# A nanobody against an acidic face of a Dps-family protein

A surface that mixes carboxylates with hydrocarbon poses a chemical problem: any partner that covers it displaces water from both kinds of group, at very different costs. The site considered here, built from helices and a connecting loop, belongs to a DNA-binding ferritin-like protein (Dps family) from Actinomycetes. The binder is a nanobody of 121 residues. All structures and binding effects are computed rather than measured, and may be mistaken.

Target sequence: MAISISDITTKLIGDKKRWRAYKARTASLPTSHRTAVDGIERYLMYTGPSDGDQLMRMLNDLADLFEQSAADATSVRTIVGDDPIAFAEDFKANYGLGSWLSKEQQRLVDAIDEADREQGN

Starting binder: EVQLVESGGGLVQPGGSLRLSCAASGFTTSAYPMAWYRQAPGKGRELVAGIYDNGNKVYADSVKGRFTISRDNAKNTLYLQMNSLRPEDTAVYYCAAAQTILALHKNPDHWGQGTLVTVSS

Predicted complex (target, then binder):
Amino acid sequence: MAISISDITTKLIGDKKRWRAYKARTASLPTSHRTAVDGIERYLMYTGPSDGDQLMRMLNDLADLFEQSAADATSVRTIVGDDPIAFAEDFKANYGLGSWLSKEQQRLVDAIDEADREQGN
Amino acid sequence: EVQLVESGGGLVQPGGSLRLSCAASGFTTSAYPMAWYRQAPGKGRELVAGIYDNGNKVYADSVKGRFTISRDNAKNTLYLQMNSLRPEDTAVYYCAAAQTILALHKNPDHWGQGTLVTVSS
Repeated sequence: MAISISDITTKLIGDKKRWRAYKARTASLPTSHRTAVDGIERYLMYTGPSDGDQLMRMLNDLADLFEQSAADATSVRTIVGDDPIAFAEDFKANYGLGSWLSKEQQRLVDAIDEADREQGN
Repeated sequence: EVQLVESGGGLVQPGGSLRLSCAASGFTTSAYPMAWYRQAPGKGRELVAGIYDNGNKVYADSVKGRFTISRDNAKNTLYLQMNSLRPEDTAVYYCAAAQTILALHKNPDHWGQGTLVTVSS
């Protein structure tokens, strides 16, 4: 496992400014929250969306969540629960292929509706 | 239309137990993150317990070990079992639902009207 985060950033995101802005957010978190975000971030980088825009949207939402948690003095465990993998899978479900698939499904529905209209229906 | 209706609040002695129910309509409870929040007099709302799409549960530190969140998909109902109640648990308890984990913790999309729990001698 020799793939660096820098290599992933270059290949998937392509725009180092967005990555740096995100890392600045997470660097400002209290130690406990930053440790949690770093671990979840790594999991999501390896298992989450391959599309850079979706990946950065997801990571910025992760930062939003933990910034809110820190502001409210809410513990990491109150966000994540006892199963961090289940948390990460639930968190990422709204990004990437799942979200893209919904759009492609709607495009198919729309195409068939248009064809039906072209037959006078 | 989404509706959340809480019930089960009341007056109980310290050390006692209550079970809160939240009957949901207009959506399937197993498809969305849901939570119980509470608001004590003169305080803001705080998350007490949450349950995510795949059943992962989270709890505020102050209630961990005493409260249990659960969901009955057949009845489309969210529950909060509250044991070993303390006077500081006195609050209006609200059921909440959101599209995402971020929204559940930051600003839930839907709220019930609340049920009062009073813990006193």

Numbering is sequential along each chain and follows no antibody scheme. The binder engages the site mainly through its CDR2 and CDR3 loops. Each design modifies the running best, initially the starting binder, and mutations carry forward only where stated.

## Design 1: p.Ala31Asp and p.Tyr52Arg

Binder Ala31, in CDR1, has no steady contact, while Tyr52, in CDR2, hydrogen-bonds to the target's Ile79 backbone and rests against its Phe87. The variant is predicted to roughly keep its affinity.

Binder Asp31 remains unengaged, and Arg52 retains the hydrogen bond but gives up the packing. A long hydrogen-bond donor may therefore suffice here.

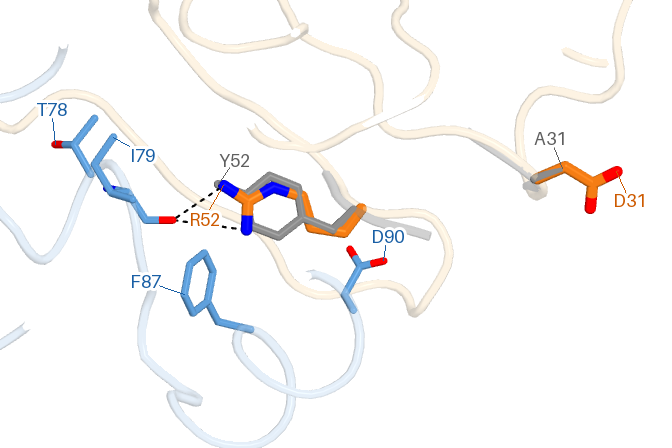
Binder p.Tyr52Arg and p.Ala31Asp, with old side chains gray, new ones orange, and target Thr78, Ile79, Phe87 and Asp90 blue. Only one of the repeated predictions is pictured each time, with dashes for its possible hydrogen bonds; the text counts only contacts that most of the models share.

## Design 2: p.Asn56Asp and p.Tyr59His

In CDR2, Asn56 hydrogen-bonds to the target's Val80 backbone and touches its Ala86, while the binder's Tyr59 backbone bonds to target Thr78. With both mutations, the binder is predicted to underperform the running best by far.

No reliable bound arrangement emerges. Aspartate lacks the amide donor and brings negative charge to an acidic loop, a plausible cause, although neither mutation is tested alone.

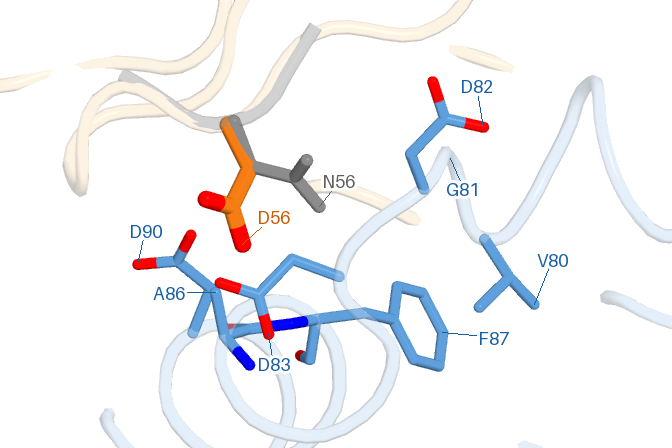
Binder p.Asn56Asp, overlaid on the earlier pose, with target Val80, Asp82, Asp83 and Ala86.

## Design 3: p.Asn56Arg

Binder Asn56, the partner of target Val80 and Ala86, now changes alone. The modelled interface is far less stable.

The binder cannot be placed with confidence. Positive charge might seem suited to the nearby aspartates, but the size and bonding geometry of the amide probably matter more.

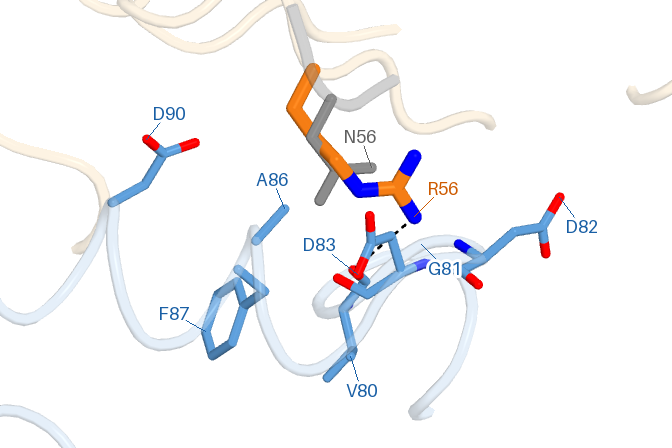
Binder p.Asn56Arg with target Val80, Asp82, Asp83 and Ala86.

## Design 4: p.Thr100Ser and p.His105Phe

In CDR3, Thr100 grazes target Asn94, and His105 lies against target Leu65 and Ile79. The sequence containing both mutations is predicted to bind more tightly and becomes the running best.

Both new residues keep the same partners. Phenylalanine plausibly suits these aliphatic neighbours better than a polar imidazole does, though the serine may also contribute.

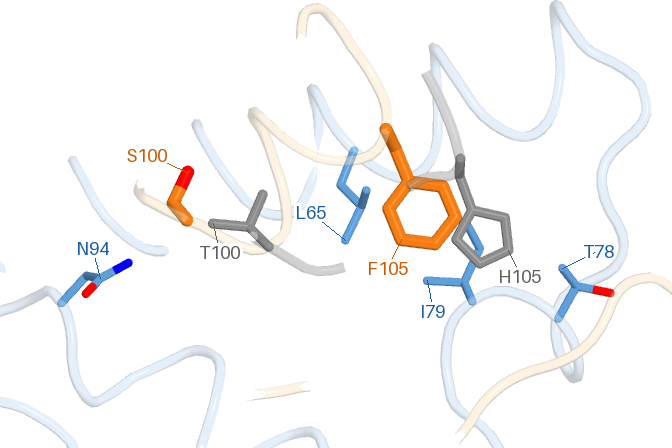
Binder p.His105Phe and p.Thr100Ser with target Leu65, Ile79 and Asn94.

## Design 5: p.Asn54Ser

In the running best, CDR2 Asn54 packs against target Asp90 and hydrogen-bonds to it through backbone and side chain. One would expect the serine variant to bind more tightly, and it carries forward.

Binder Ser54 preserves the hydrogen bonding without the packing. A compact hydroxyl may satisfy the carboxylate with less crowding.

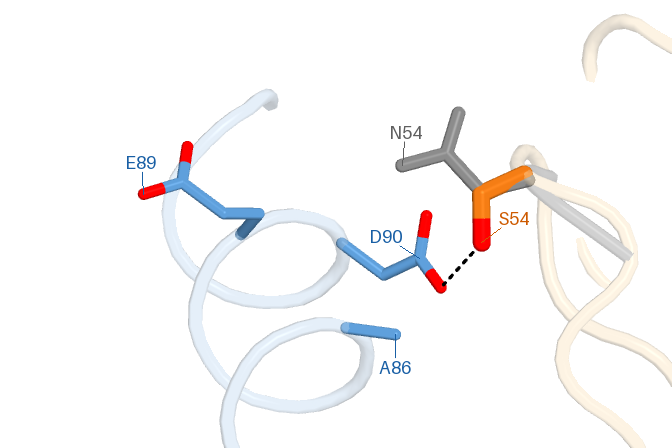
Binder p.Asn54Ser with target Ala86, Glu89 and Asp90.

## Design 6: p.Leu102Ile and p.Lys106Arg

In CDR3, Leu102 sits against target Asp61, Asp64 and Leu65, while binder Lys106 brushes target Asp64 and Gln68. The variant loses predicted affinity.

Binder Ile102 keeps those partners, Arg106 forms a salt bridge with target Asp64, and the binder's Phe105 backbone gains a hydrogen bond to target Gln68. These contacts do not explain the loss.

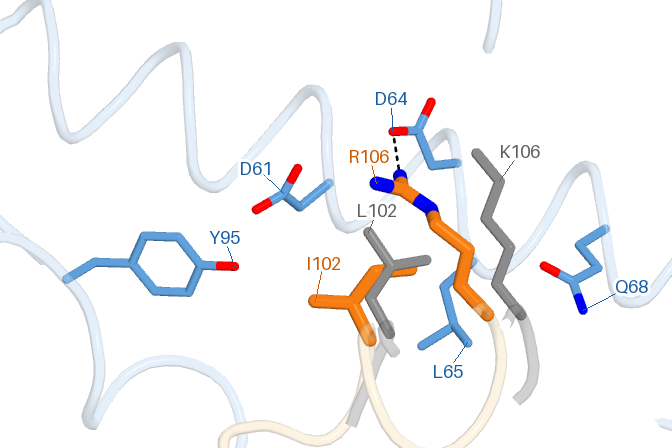
Binder p.Leu102Ile and p.Lys106Arg with target Asp61, Asp64, Leu65 and Gln68.

## Design 7: p.Ala31Asp

In the running best, CDR1 Ala31 touches target Gln106. The binder carrying aspartate here roughly matches the running best in computed binding.

The new side chain has no lasting contact, suggesting that the alanine's contribution is minor.

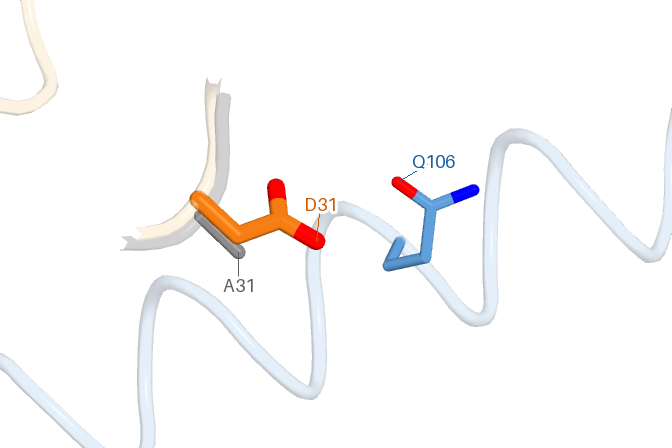
Binder p.Ala31Asp with target Gln106.

## Design 8: p.Tyr52Phe and p.Lys106Phe

Binder Tyr52 bonds to the target's Ile79 backbone and lies against its Phe87 and Asp90. Binder Lys106 skims target Asp64 and Gln68. After both mutations, the interface is predicted to be much less stable.

No dependable pose remains. Unlike tyrosine or arginine, phenylalanine cannot donate a side-chain hydrogen bond from position 52. That could explain the result, but so could the change at binder position 106.

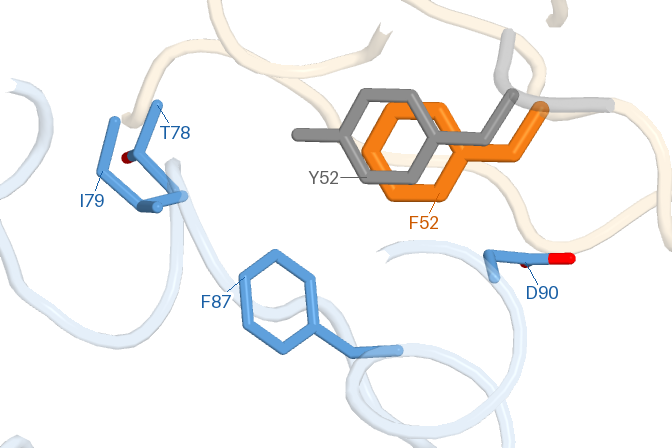
Binder p.Tyr52Phe with target Thr78, Ile79, Phe87 and Asp90.

## Design 9: p.Leu102Tyr and p.Lys106Tyr

Tyrosines replace binder Leu102, which meets target Asp61, Asp64 and Leu65, and binder Lys106, which just reaches target Asp64 and Gln68. This sequence is predicted to bind far more loosely.

Binder Tyr102 loses target Asp61, while Tyr106 packs against target Leu65 and Gln68 and bonds to the target's Ser69 backbone. The binder's own framework Asp61 loses its hydrogen bond to target Ser75. The bulky rings may shift how the whole binder sits.

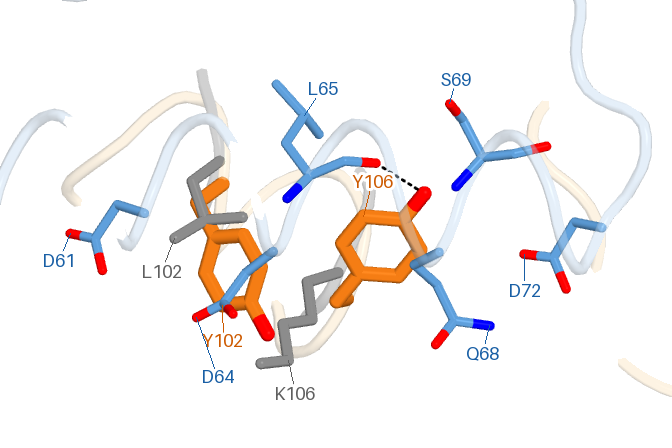
Binder p.Leu102Tyr and p.Lys106Tyr with target Asp61, Asp64, Leu65, Gln68 and Ser69.

## Design 10: p.Gln99Phe

CDR3 Gln99 hydrogen-bonds through its backbone to target Asn94. One would expect the variant to bind about as tightly as the running best.

Binder Phe99 makes the same bond, presumably because a main-chain contact asks little of the side chain.

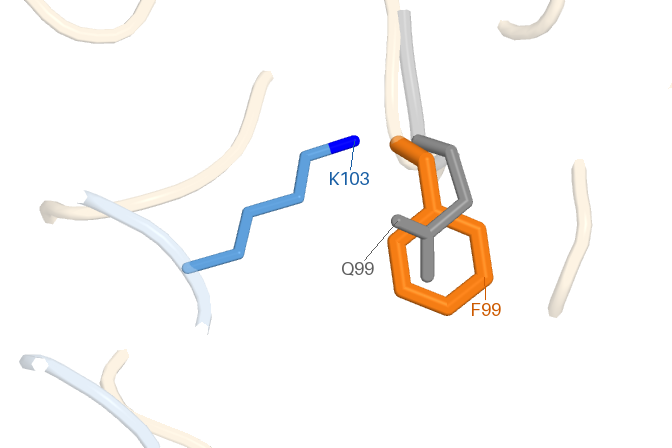
Binder p.Gln99Phe with target Lys103.

## Design 11: p.Val58Glu and p.Leu102Arg

CDR2 Val58 rests on target Thr78, and CDR3 Leu102 on target Asp61, Asp64 and Leu65. The variant suffers a large loss of predicted affinity.

Its placement becomes uncertain. Both mutations put charge where hydrocarbon was packed, and either could incur a desolvation cost.

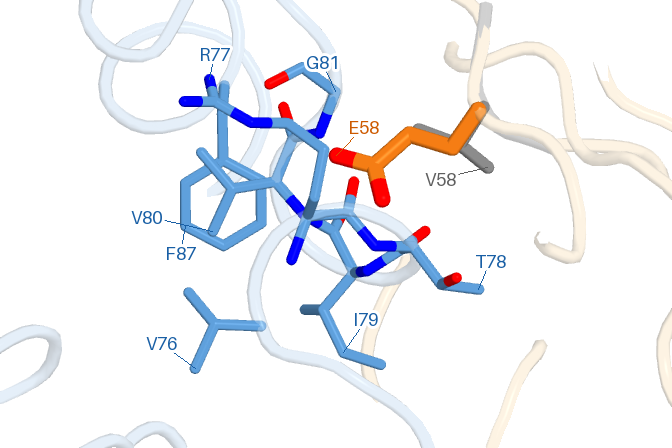
Binder p.Val58Glu, overlaid on the earlier pose, with target Arg77, Thr78 and Ile79.

## Design 12: p.Ile101Val and p.Phe105Lys

CDR3 Ile101 fits against target Phe87, Asp90 and Phe91, while binder Phe105 covers target Leu65 and Ile79. The binder carrying both mutations falls far below the running best in modelled binding.

No convincing complex results. Shortening one nonpolar side chain and charging the other probably undermines hydrophobic packing, though their shares are unknown.

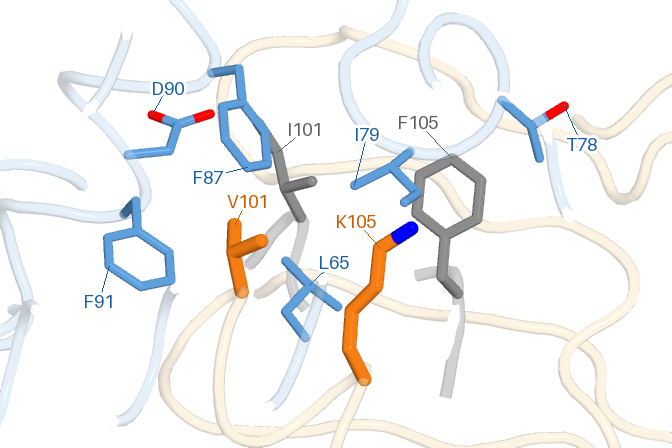
Binder p.Ile101Val and p.Phe105Lys with target Leu65, Ile79, Phe87 and Phe91.

## Design 13: p.Tyr59Ser

CDR2 Tyr59 uses its backbone to hydrogen-bond to target Thr78. The computed interface after the mutation is about as stable as before.

Binder Ser59 preserves that bond, so the ring appears dispensable.

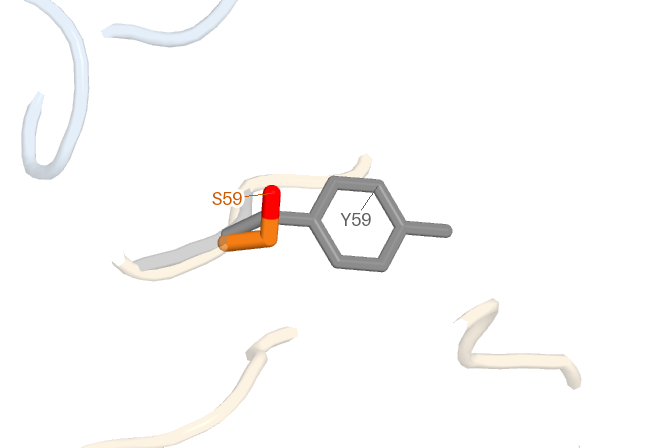
Binder p.Tyr59Ser, with no target residue near enough to draw.

## Design 14: p.Asp53Pro

CDR2 Asp53 makes only glancing contact with target Asp90. The sequence containing proline is predicted to bind more tightly and becomes the running best.

Binder Pro53 packs against target Asp90, and binder Asn56 gains a hydrogen bond to the target's Asp83 backbone. Removing a like charge probably relieves repulsion, and proline may also steady the loop.

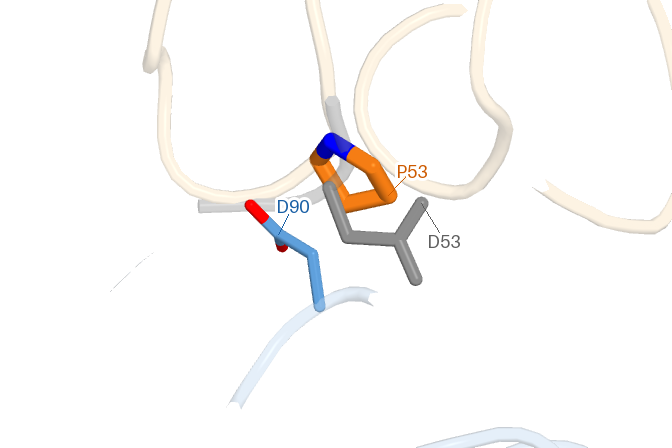
Binder p.Asp53Pro with target Asp90.

## Design 15: p.Gln99Ser

Binder Gln99 still reaches target Asn94 through its main chain. The serine variant is expected to bind with much the same strength as the running best.

The hydrogen bond persists, as it does with phenylalanine, again suggesting that side-chain size matters little here.

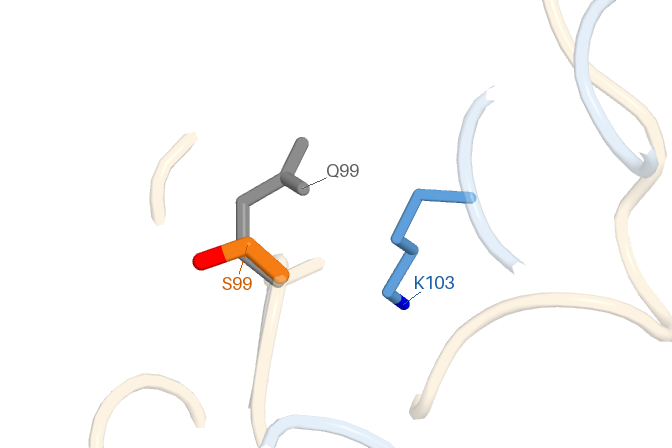
Binder p.Gln99Ser with target Lys103.

## Design 16: p.Asn56Tyr and p.Val58Ile

Binder Asn56 bonds to the target backbone at Val80 and Asp83 and touches target Ala86. Binder Val58 leans on target Thr78. The variant is predicted to lose affinity.

Binder Tyr56 bonds to the target backbone at Val80, Asp82 and Asp83 and spreads across that loop to Ala86 and Phe87. However, binder Ile58 only skims target Thr78 through Gly81, and binder Pro53 and Tyr59 lose their contacts with target Asp90 and Thr78, respectively. The larger residues may gain local contact by displacing their neighbours.

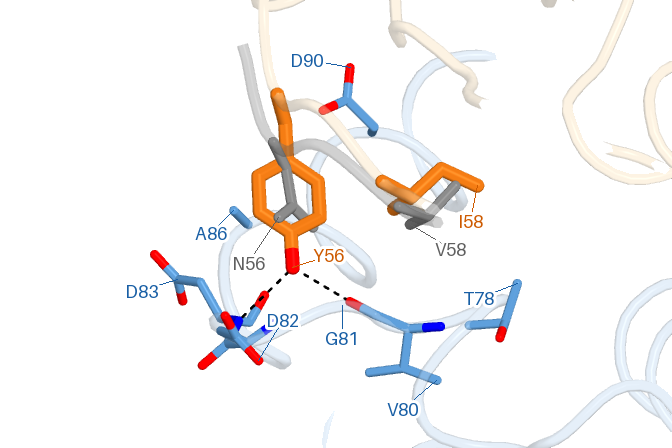
Binder p.Asn56Tyr and p.Val58Ile with target Thr78, Val80, Asp82, Asp83 and Ala86.

## The resulting binder

The overall best is design 14, which carries p.Asp53Pro, p.Asn54Ser, p.Thr100Ser and p.His105Phe. Its interface is confidently modelled, and its predicted binding is far better than that of the starting binder.

Final binder: EVQLVESGGGLVQPGGSLRLSCAASGFTTSAYPMAWYRQAPGKGRELVAGIYPSGNKVYADSVKGRFTISRDNAKNTLYLQMNSLRPEDTAVYYCAAAQSILALFKNPDHWGQGTLVTVSS

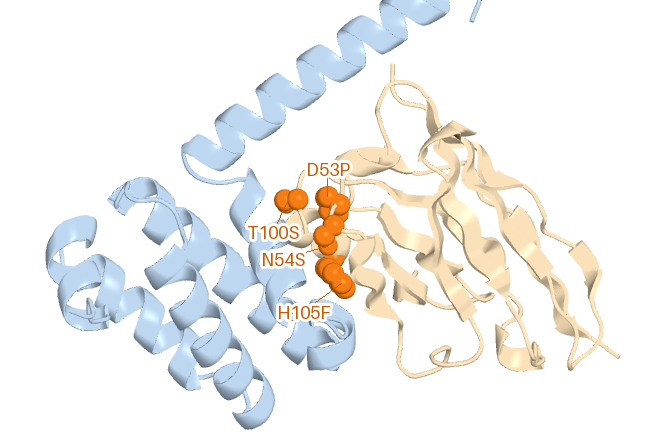
The final complex, with the target pale blue, the binder pale orange, and side chains that differ from the start as orange spheres.

## What this target asks of a binder

In CDR3, the predictions favor nonpolar side chains: Ile101 against target Phe87 and Phe91, binder Leu102 beside target Leu65, and binder Phe105 over target Leu65 and Ile79.

In CDR2, they favor a donor such as tyrosine at position 52 and asparagine at 56, both addressing the target backbone, with valine at 58 against target Thr78. Beside target Asp90, they prefer small, uncharged residues: proline at binder position 53 and serine at 54. Binder positions 59 and 99 bond through their main chains and, like position 31, appear tolerant.

The predictions disfavor charge at binder position 56. On the less certain evidence of paired mutations, they also disfavor charge at binder positions 58, 102 and 105, loss of the donor at 52, and aromatic bulk at 56, 102 or 106. Extra contacts alone do not ensure better predicted binding, and this site appears to reward side chains that fit without disturbing their neighbours.